The starting design is an antibody Fv modelled against small ribosomal subunit protein uS10. Every structure and binding effect described here comes from computation, and none has been measured.

Target sequence: MSLASRRKVRIRLYGTNPADLDQVAREIVDLAKKMGVAVRGPIPLPTKRLMVTVRRAPSGQGYHTFDHWELRISKRLIDIEASERVLRRLMTIRVPDTVKIELQLI

Starting design: VH: EVQLVQSGAEVKKPGASVKVSCKASGYTSNIVAIHWVRQAPGQGLEWIGYILPIIDYTTYRRKFQGRVTMTADTSTSTVYMELSSLRSEDTAVYYCARRDNKRFRTYAFAYWGQGTLVTVSS VL: DVQVTQSPSSLSASVGDRVTITCRSSQSLINYDGINDLSWYLHKPGKAPQLLIYEASTRASGVPDRFSGSGSGTDFTLTISSLQPEDFATYYCQQYDEPPFTFGQGTKVEIK

The predicted pose of the binder on its target:
């Protein structure tokens, strides 16, 4: 759990709203630049597309209808130099409900 | 709305250990640290340390280093603080606390647990 | 470690009084964004502390406007413009610039 080895914090951002994702990513990158620490990204990763097919109630005509929904999950990757200073500042970032954030110390 | 619910009061003998839990409920961000603060009778608030559950990173105040261990179970949204080698001066109410990750961009503690009384007596 | 020292340790006041509590830090609390990393809390026995002010001067959600914070760098003030019955409590400042995130020793506001 030591940060002394000059490791990186890998930040993965996921969401269905790309604008929110990019806003969080900009805030993270801007924070890193203000602190003068090395940052890579945001790197857009392939968008995951999930198809959800739901069956409507049968009609009185004896046939079935379907609704198709496509869920698009946008992804961004950011690597930042790991330090306690950086972690403390990351803990102040505002993350909206539409954005899932994952951190990994590498 | 974020709620922090702590485990119940404990009575311990000197030399024992205590493990206090703090369960977060409501909407939360996974980059939020959980801090522990205590208040001994007749004393002020004393910060103990924090855990950042997403990467299991901990920072402890020096006077507690070696006696305190903080852990997290992210599957249950629960953090734990264990204090070992208890002394009578460790008698205190222990609080968990965290910032509001939606309303402002500061480290100030907007949400507090109800407190857990730990009594250390022979 | 960053120390924060409150003054006074206690005071007696009546409903309607103006109350001023000071907090002095051993080093500047201005962070990299030019913002002061200082908060104020209200604490009553048997209750969890309640956040009143953050960033030295910003009221937390739901906090009445009779509470105001001011100051910058090392010197900070909490002001209660017209004390109400529910305001008799102990008040703490806290710095959150660098760990350990130290609290002041507290100021007890008692009914005269």
């Amino acid at each position: 759990m030591s940060l002394a080895s000059r490791r990186k914090v890998r930040i993965r951002l996921y969401g269905t709203n790309p604008a929110d994702l990019d806003q969080v990513a900009r805030e993270i990158v801007d924070l890193a630049k203000k602190m003068g620490v090395a940052v890579r990204g945001p790197i857009p990763l392939p968008t995951k597309r999930l198809m959800v097919t739901v069956r409507r109630a049968p009609s009185g005509q004896g046939y079935h209808t379907f609704d198709h929904w496509e869920l698009r999950i946008s992804k961004r990757l950011i690597d930042i130099e790991a330090s306690e200073r950086v972690l403390r500042r990351l803990m102040t970032i505002r993350v909206p409900d539409t954005v899932k954030i994952e951190l990994q110390l590498i | 709305e974020v709620q922090l619910v702590q485990s119940g009061a404990e009575v311990k003998k000197p030399g024992a250990s205590v493990k206090v839990s703090c369960k977060a409920s409501g909407y939360t961000s996974n980059i939020v640290a959980i801090h522990w603060v205590r208040q001994a009778p007749g004393q002020g608030l004393e910060w103990i340390g924090y855990i950042l559950p997403i990467i299991d990173y901990t920072t402890y105040r020096r006077k507690f280093q070696g006696r305190v261990t903080m852990t997290a179970d992210t599957s249950t949204s629960t953090v734990y603080m264990e204090l070992s080698s208890l002394r009578s001066e460790d008698t205190a109410v222990y609080y968990c606390a965290r910032r509001d990750n939606k309303r402002f961009r500061t480290y100030a503690f907007a949400y507090w647990g109800q407190g857990t009384l730990v009594t250390v007596s022979s | 470690d960053v120390q924060v020292t409150q003054s006074p340790s206690s005071l007696s006041a009546s409903v309607g009084d103006r109350v001023t509590i000071t907090c002095r830090s051993s080093q500047s609390l201005i962070n990299y964004d030019g913002i002061n990393d200082l908060s104020w809390y209200l604490h009553k026995p048997g209750k969890a502390p309640q956040l009143l002010i953050y960033e030295a001067s910003t009221r937390a959600s739901g906090v009445p406007d009779r509470f105001s914070g001011s100051g910058s760098g090392t010197d900070f003030t909490l002001t209660i413009s017209s004390l109400q019955p529910e305001d008799f409590a102990t008040y703490y400042c806290q710095q959150y610039d660098e760990p350990p995130f130290t609290f002041g020793q507290g100021t007890k506001v008692e009914i005269k």

HC and LC mark the binder's heavy and light chains, each numbered sequentially. HC A33, Y50, L52 and Y107 surround target M91, while HC I31, I54 and I55 cover the strand around target L103. LC P99 and F101 lie against target R88, and LC D33 forms a salt bridge with target K34. This design is the first running best.

Assume Y to N at LC position 32 is introduced, replacing a ring that rests on target K34 and R89. Is binding predicted to drop?

Yes, it is predicted to drop, and the candidate has no reliable pose. Asparagine may be too short to replace the ring's packing, with no charge to compensate.

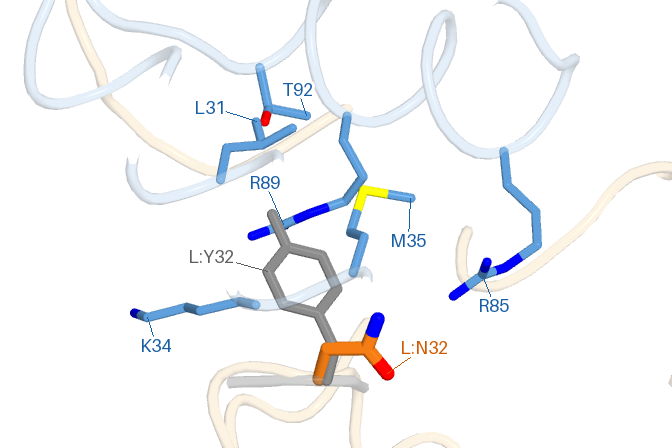
Y to N at LC position 32, with the old side chain gray, the new one orange, and target residues including K34 and R89 blue. Each close-up shows one of several predicted models, with close polar atoms joined by dashes; the discussion ignores those that don't recur across predictions.

My budget covers only improvements. Does R to D at HC position 99 with N to R at HC position 101 qualify? The arginine hydrogen-bonds to the backbone of target M91 and I93; the asparagine grazes target I93, R94 and V95.

It doesn't; predicted binding goes down. The new contacts are uncertain, but aspartate cannot donate the arginine's hydrogen bonds, which may contribute.

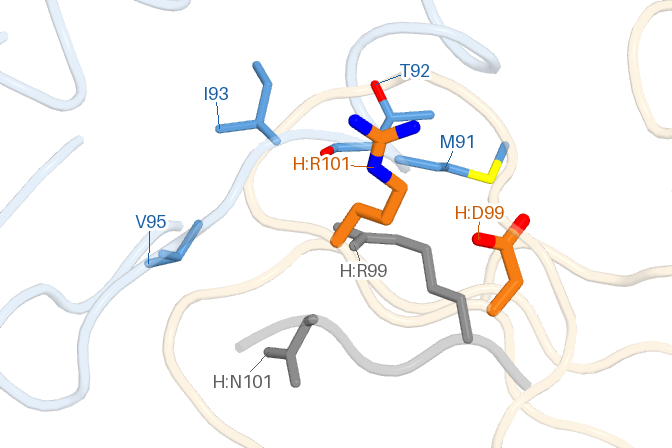
R to D at HC position 99 and N to R at HC position 101, overlaid on the earlier pose near target M91 and I93.

Might you tell me whether Y to K at HC position 27, where tyrosine brushes target V95 and D97, makes a weaker binder?

Yes, it is predicted to be weaker. No dependable pose emerges, and such light original contacts do not explain the loss.

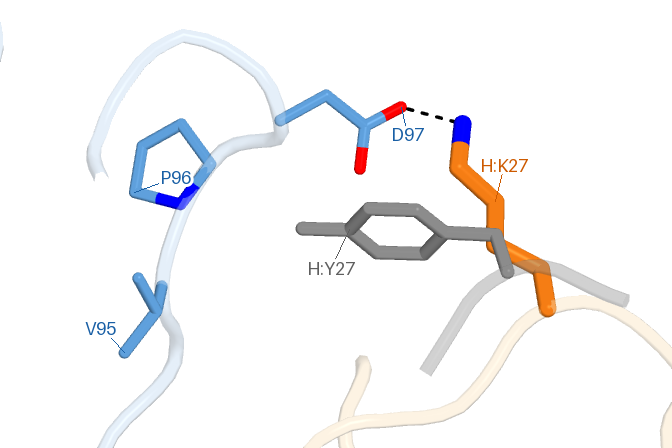
Y to K at HC position 27, beside target V95, P96 and D97.

How do R to E at HC position 99 and R to Y at HC position 105 alter the interaction? The first arginine holds the target backbone; the second forms a salt bridge with target E27.

The modelled interaction is diminished, with no clear placement. Losing either arginine's polar contacts could be responsible.

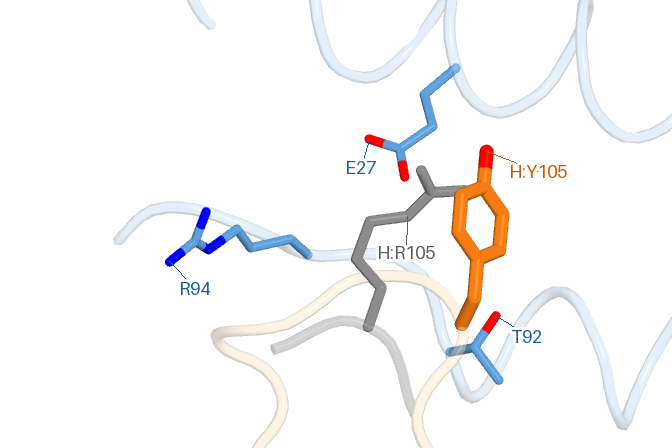
R to Y at HC position 105, overlaid on the earlier pose near target E27 and R94.

Is R to K at HC position 105, the partner of target E27, likely to gain or lose affinity?

Likely neither; predicted affinity holds, and the running best stays. Lysine only skims target E27 and T92. Contacts gained elsewhere, including a salt bridge from LC E98 to target R88, may compensate.

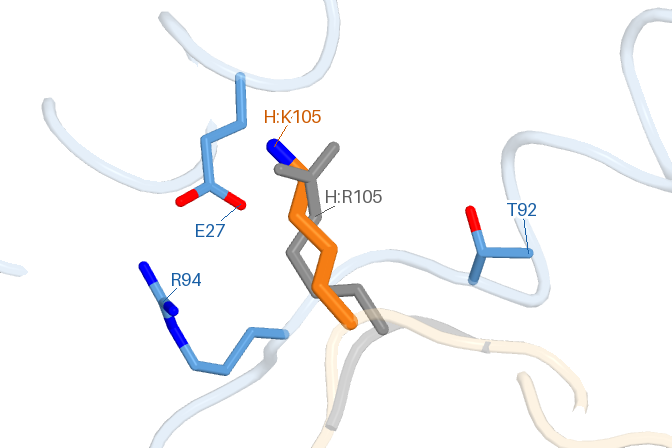
R to K at HC position 105, beside target E27, T92 and R94.

Assume R to W at HC position 99 is introduced, where arginine hydrogen-bonds to the target backbone and leans on target M91 and T92. Is binding predicted to drop?

Yes, it is predicted to drop, and the pose is unresolved. This lone substitution suggests that bulk cannot stand in for arginine's hydrogen bonding.

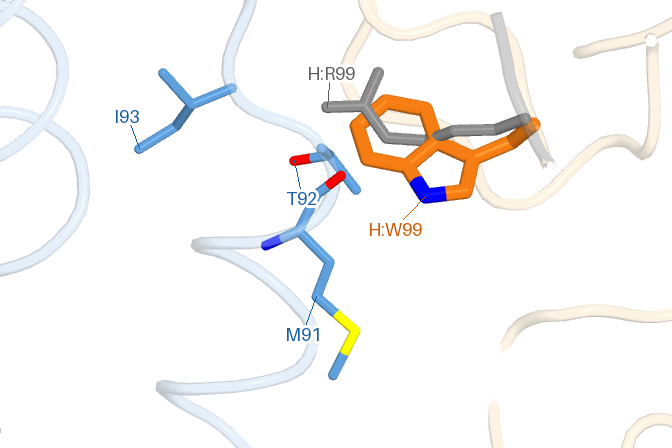
R to W at HC position 99, overlaid on the earlier pose near target M91, T92 and I93.

If I can fund only gains, does N to Y at HC position 30 with Y to R at LC position 32 qualify? The asparagine hydrogen-bonds to the backbone of target I101; the original tyrosine meets target K34 and R89.

It doesn't; computed binding falls, without a trustworthy pose. Arginine may be repelled by that basic patch, though either substitution could be at fault.

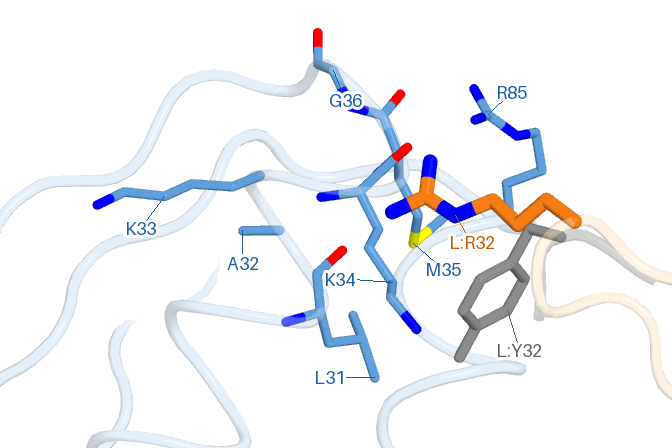
Y to R at LC position 32, overlaid on the earlier pose near target K34, M35 and R85.

Would T to Q at HC position 106 with P to D at LC position 99 weaken the binder? The threonine lightly touches target T92; the proline sits against target R88.

Yes, weaker binding is expected. The geometry is uncertain, but aspartate could sit unfavorably near target E84, and glutamine's share is unknown.

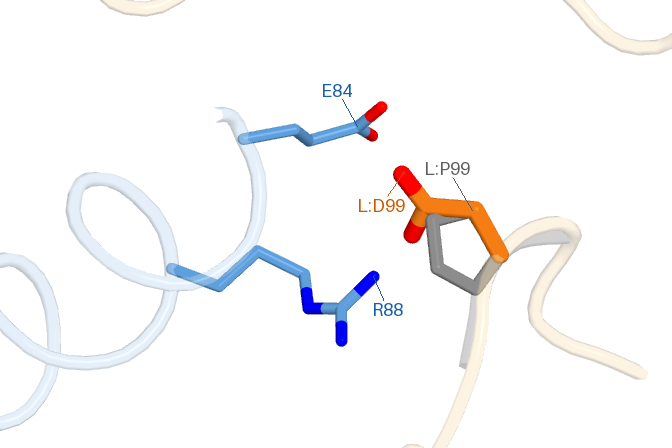
P to D at LC position 99, overlaid on the earlier pose near target E84 and R88.

How does the interaction respond to R to Y at HC position 105 with D to G at LC position 97? The arginine pairs with target E27; the aspartate grazes target R88 and R89.

It is predicted to diminish, and no firm pose results. A lost salt bridge or a loop loosened by glycine could account for this.

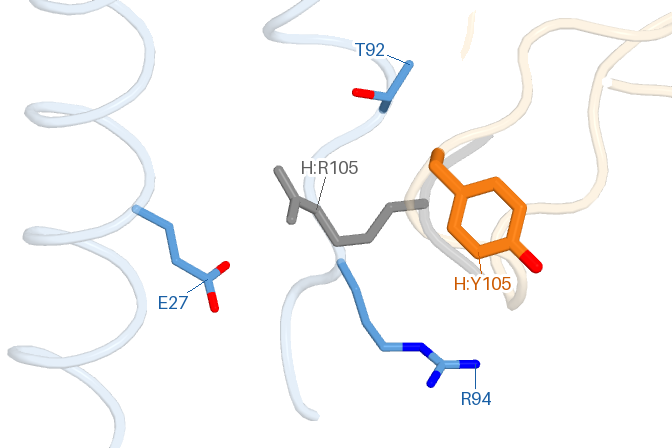
R to Y at HC position 105, beside target E27, T92 and R94.

Is affinity likely to rise or fall with N to D at HC position 30 and I to L at HC position 54? The asparagine bonds to the backbone of target I101; the isoleucine contacts target E102 and L103.

It is predicted to fall. With the placement in doubt, one can only suggest that this strand is sensitive to small changes in charge or shape.

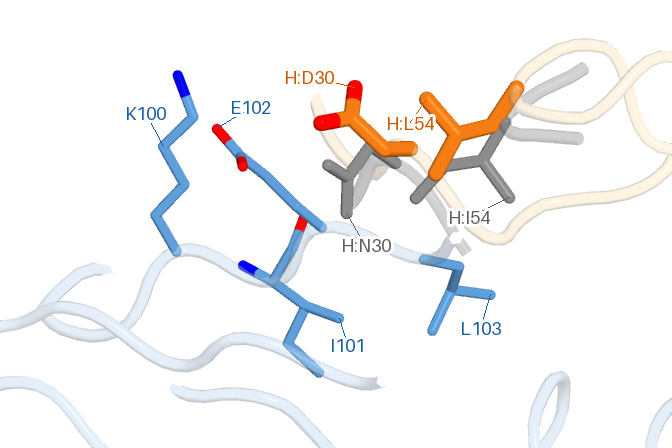
N to D at HC position 30 and I to L at HC position 54, along target K100 to L103.

Assume R to K at HC position 105, facing target E27, comes with Y to D at LC position 32, facing target K34 and R89. Is binding predicted to drop?

No, it is predicted to stay level, and neither is kept. Lysine pairs with target E27 and touches R94, while aspartate forms salt bridges with target R85 and R89. These may roughly repay the ring's lost packing.

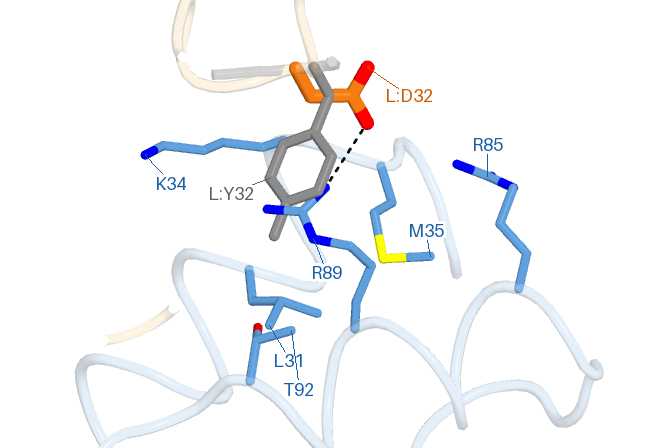
Y to D at LC position 32, beside target K34, R85 and R89.

On a budget reserved for improvements, does Y to R at HC position 50 with R to Y at HC position 105 qualify? The original residues contact target M91 and E27, respectively.

It doesn't; predicted binding declines, leaving no convincing pose. The pair may disturb both the methionine's pocket and the salt bridge.

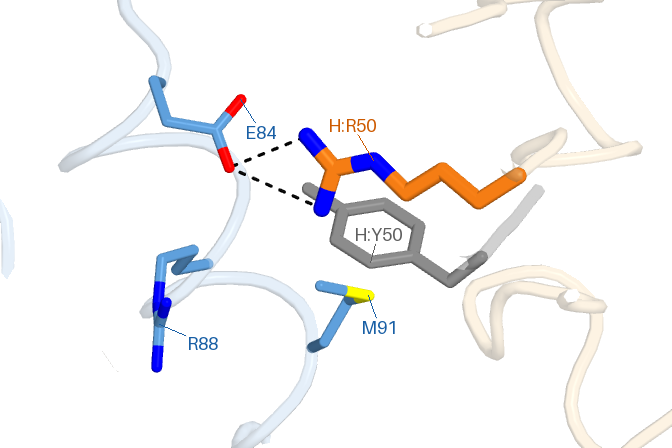
Y to R at HC position 50, beside target E84, R88 and M91.

Could you tell me whether Y to E at LC position 32, replacing the ring against target K34 and R89, makes a weaker binder?

It is predicted to be stronger, in fact, and becomes the running best. Glutamate forms salt bridges with target R85 and R89 and also rests on target M35. Charge and reach together probably matter, since the shorter aspartate only breaks even in its paired candidate.

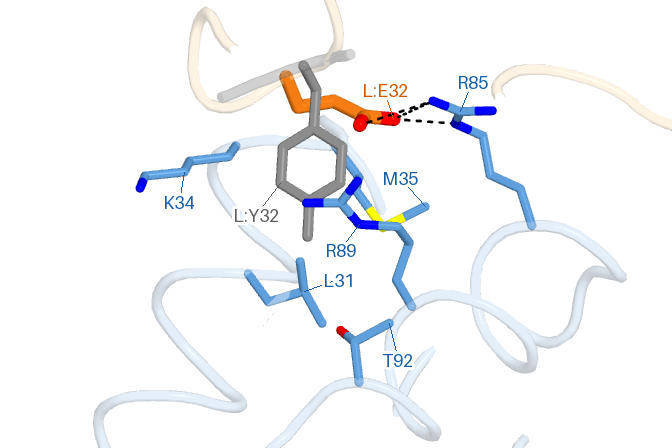
Y to E at LC position 32, beside target M35, R85 and R89.

How do D to Y at HC position 56 and P to Y at LC position 99 alter the interaction? The aspartate brushes target M1; the proline now contacts target E84 and R88.

The predicted interaction is diminished, and the new contacts cannot be assigned. A ring may crowd the proline's site, although the two effects are not separated.

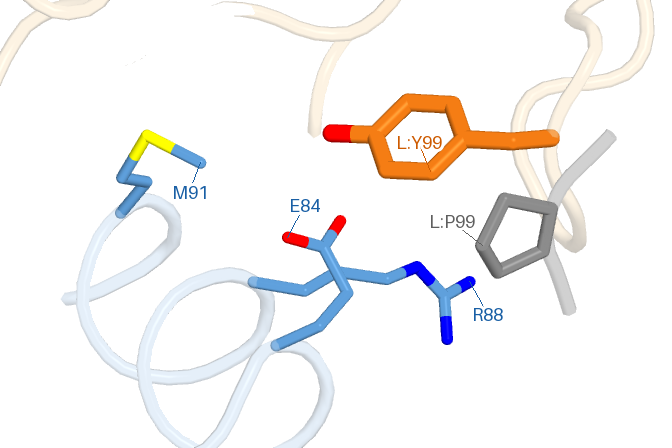
P to Y at LC position 99, beside target E84, R88 and M91.

Is D to Y at LC position 97, whose backbone hydrogen-bonds to target R88, likely to gain or lose affinity?

Likely neither; modelled affinity holds, and aspartate stays. Tyrosine keeps that bond, adds a backbone bond to target R85 and lies against it. Bonding through the backbone may explain the tolerance.

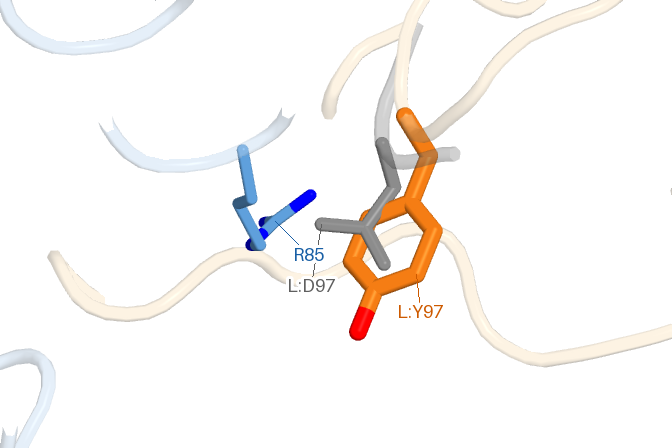
D to Y at LC position 97, beside target R85.

Assume Y to L at HC position 107 and P to T at LC position 99 are introduced. The tyrosine touches target M91, and the proline target E84 and R88. Is binding predicted to drop?

No, it is predicted to rise greatly, and both join the running best. Leucine settles against target R88 and T92, while threonine keeps the proline's contacts and hydrogen-bonds to target E84. Better fit and the added bond may both help.

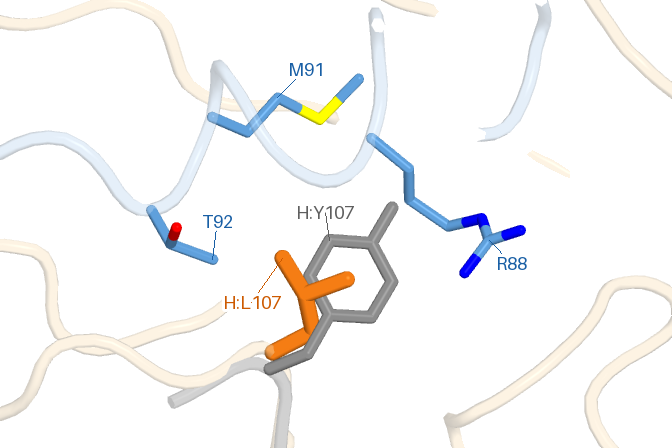
Y to L at HC position 107, beside target R88, M91 and T92.

I can pay only for better binding. Does Y to W at HC position 57 with F to T at HC position 104 qualify? The tyrosine contacts target L3, E84 and L87; the phenylalanine has no consistent partner.

It qualifies; predicted binding goes up, and both are carried forward. Tryptophan spans target S83, E84, L87 and L105, threonine grazes target R94, and HC T59 meets target E84. Broader packing may outweigh the bonds LC D97 loses to target R85, though neither substitution is tested alone.

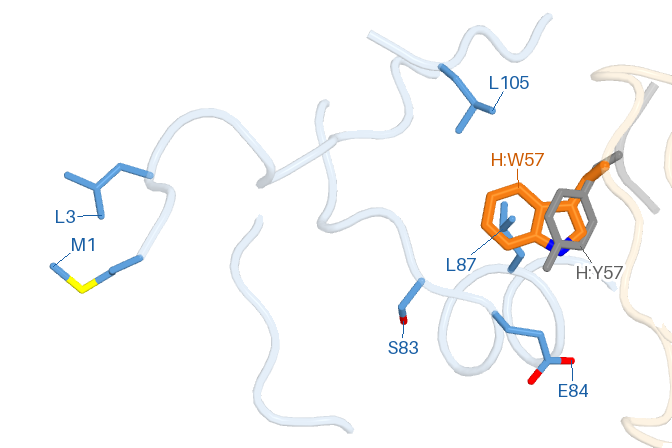
Y to W at HC position 57, beside target S83, E84, L87 and L105.

Would T to R at HC position 59 with T to R at LC position 99 make a weaker binder? Both threonines touch target E84, and the LC one hydrogen-bonds to it.

Yes, it is predicted to be far weaker. Both arginines form salt bridges with target E84, while LC E32 loses contact with target M35. The contacts hardly explain so large a fall, though crowding is possible.

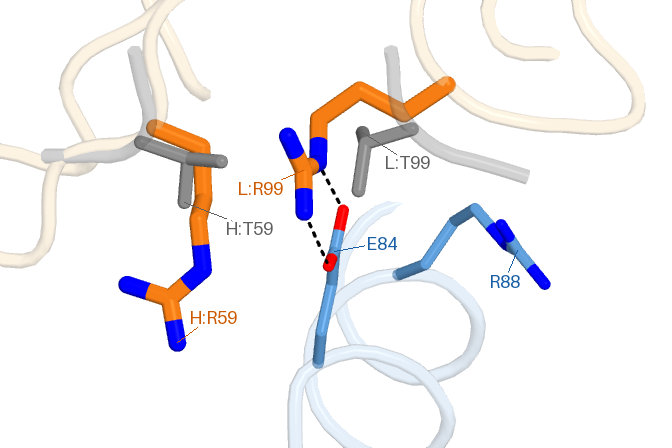
T to R at HC position 59 and at LC position 99, beside target E84 and R88.

Which design comes out best overall?

It carries LC E32 and T99 with HC W57, T104 and L107. It has a confidently modelled interface and is predicted to bind far better than the start.

Final design: VH: EVQLVQSGAEVKKPGASVKVSCKASGYTSNIVAIHWVRQAPGQGLEWIGYILPIIDWTTYRRKFQGRVTMTADTSTSTVYMELSSLRSEDTAVYYCARRDNKRTRTLAFAYWGQGTLVTVSS VL: DVQVTQSPSSLSASVGDRVTITCRSSQSLINEDGINDLSWYLHKPGKAPQLLIYEASTRASGVPDRFSGSGSGTDFTLTISSLQPEDFATYYCQQYDETPFTFGQGTKVEIK

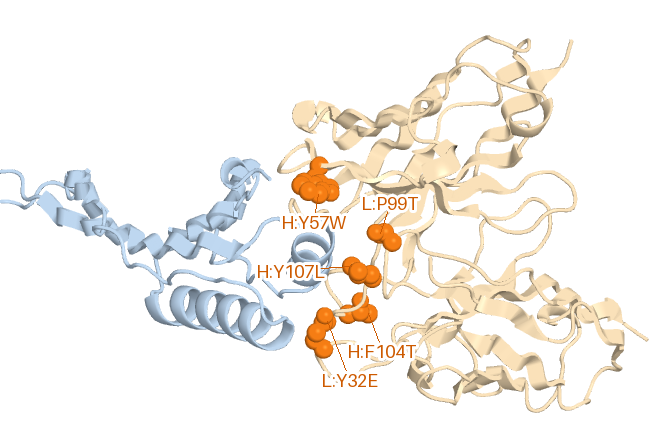
The final complex, with the target pale blue, the binder pale orange and side chains that differ from the start as orange spheres.

What does this target want from a binder?

The predictions favor a hydrophobic center, with HC I31, A33, Y50 and L52 around target M91 and HC I54 and I55 against target L103. Around it, they favor backbone hydrogen bonds from HC N30 and R99, a positive residue at HC position 105 for target E27, and acidic LC E32 and D33 for target K34, R85 and R89.

On the evidence of paired substitutions, they also favor a broad aromatic at HC position 57, leucine at HC position 107 and a small, uncharged hydrogen-bond donor at LC position 99. They argue against replacing HC R99, putting a short neutral or a positive residue at LC position 32, and placing bulky side chains around target E84, even ones that offer salt bridges.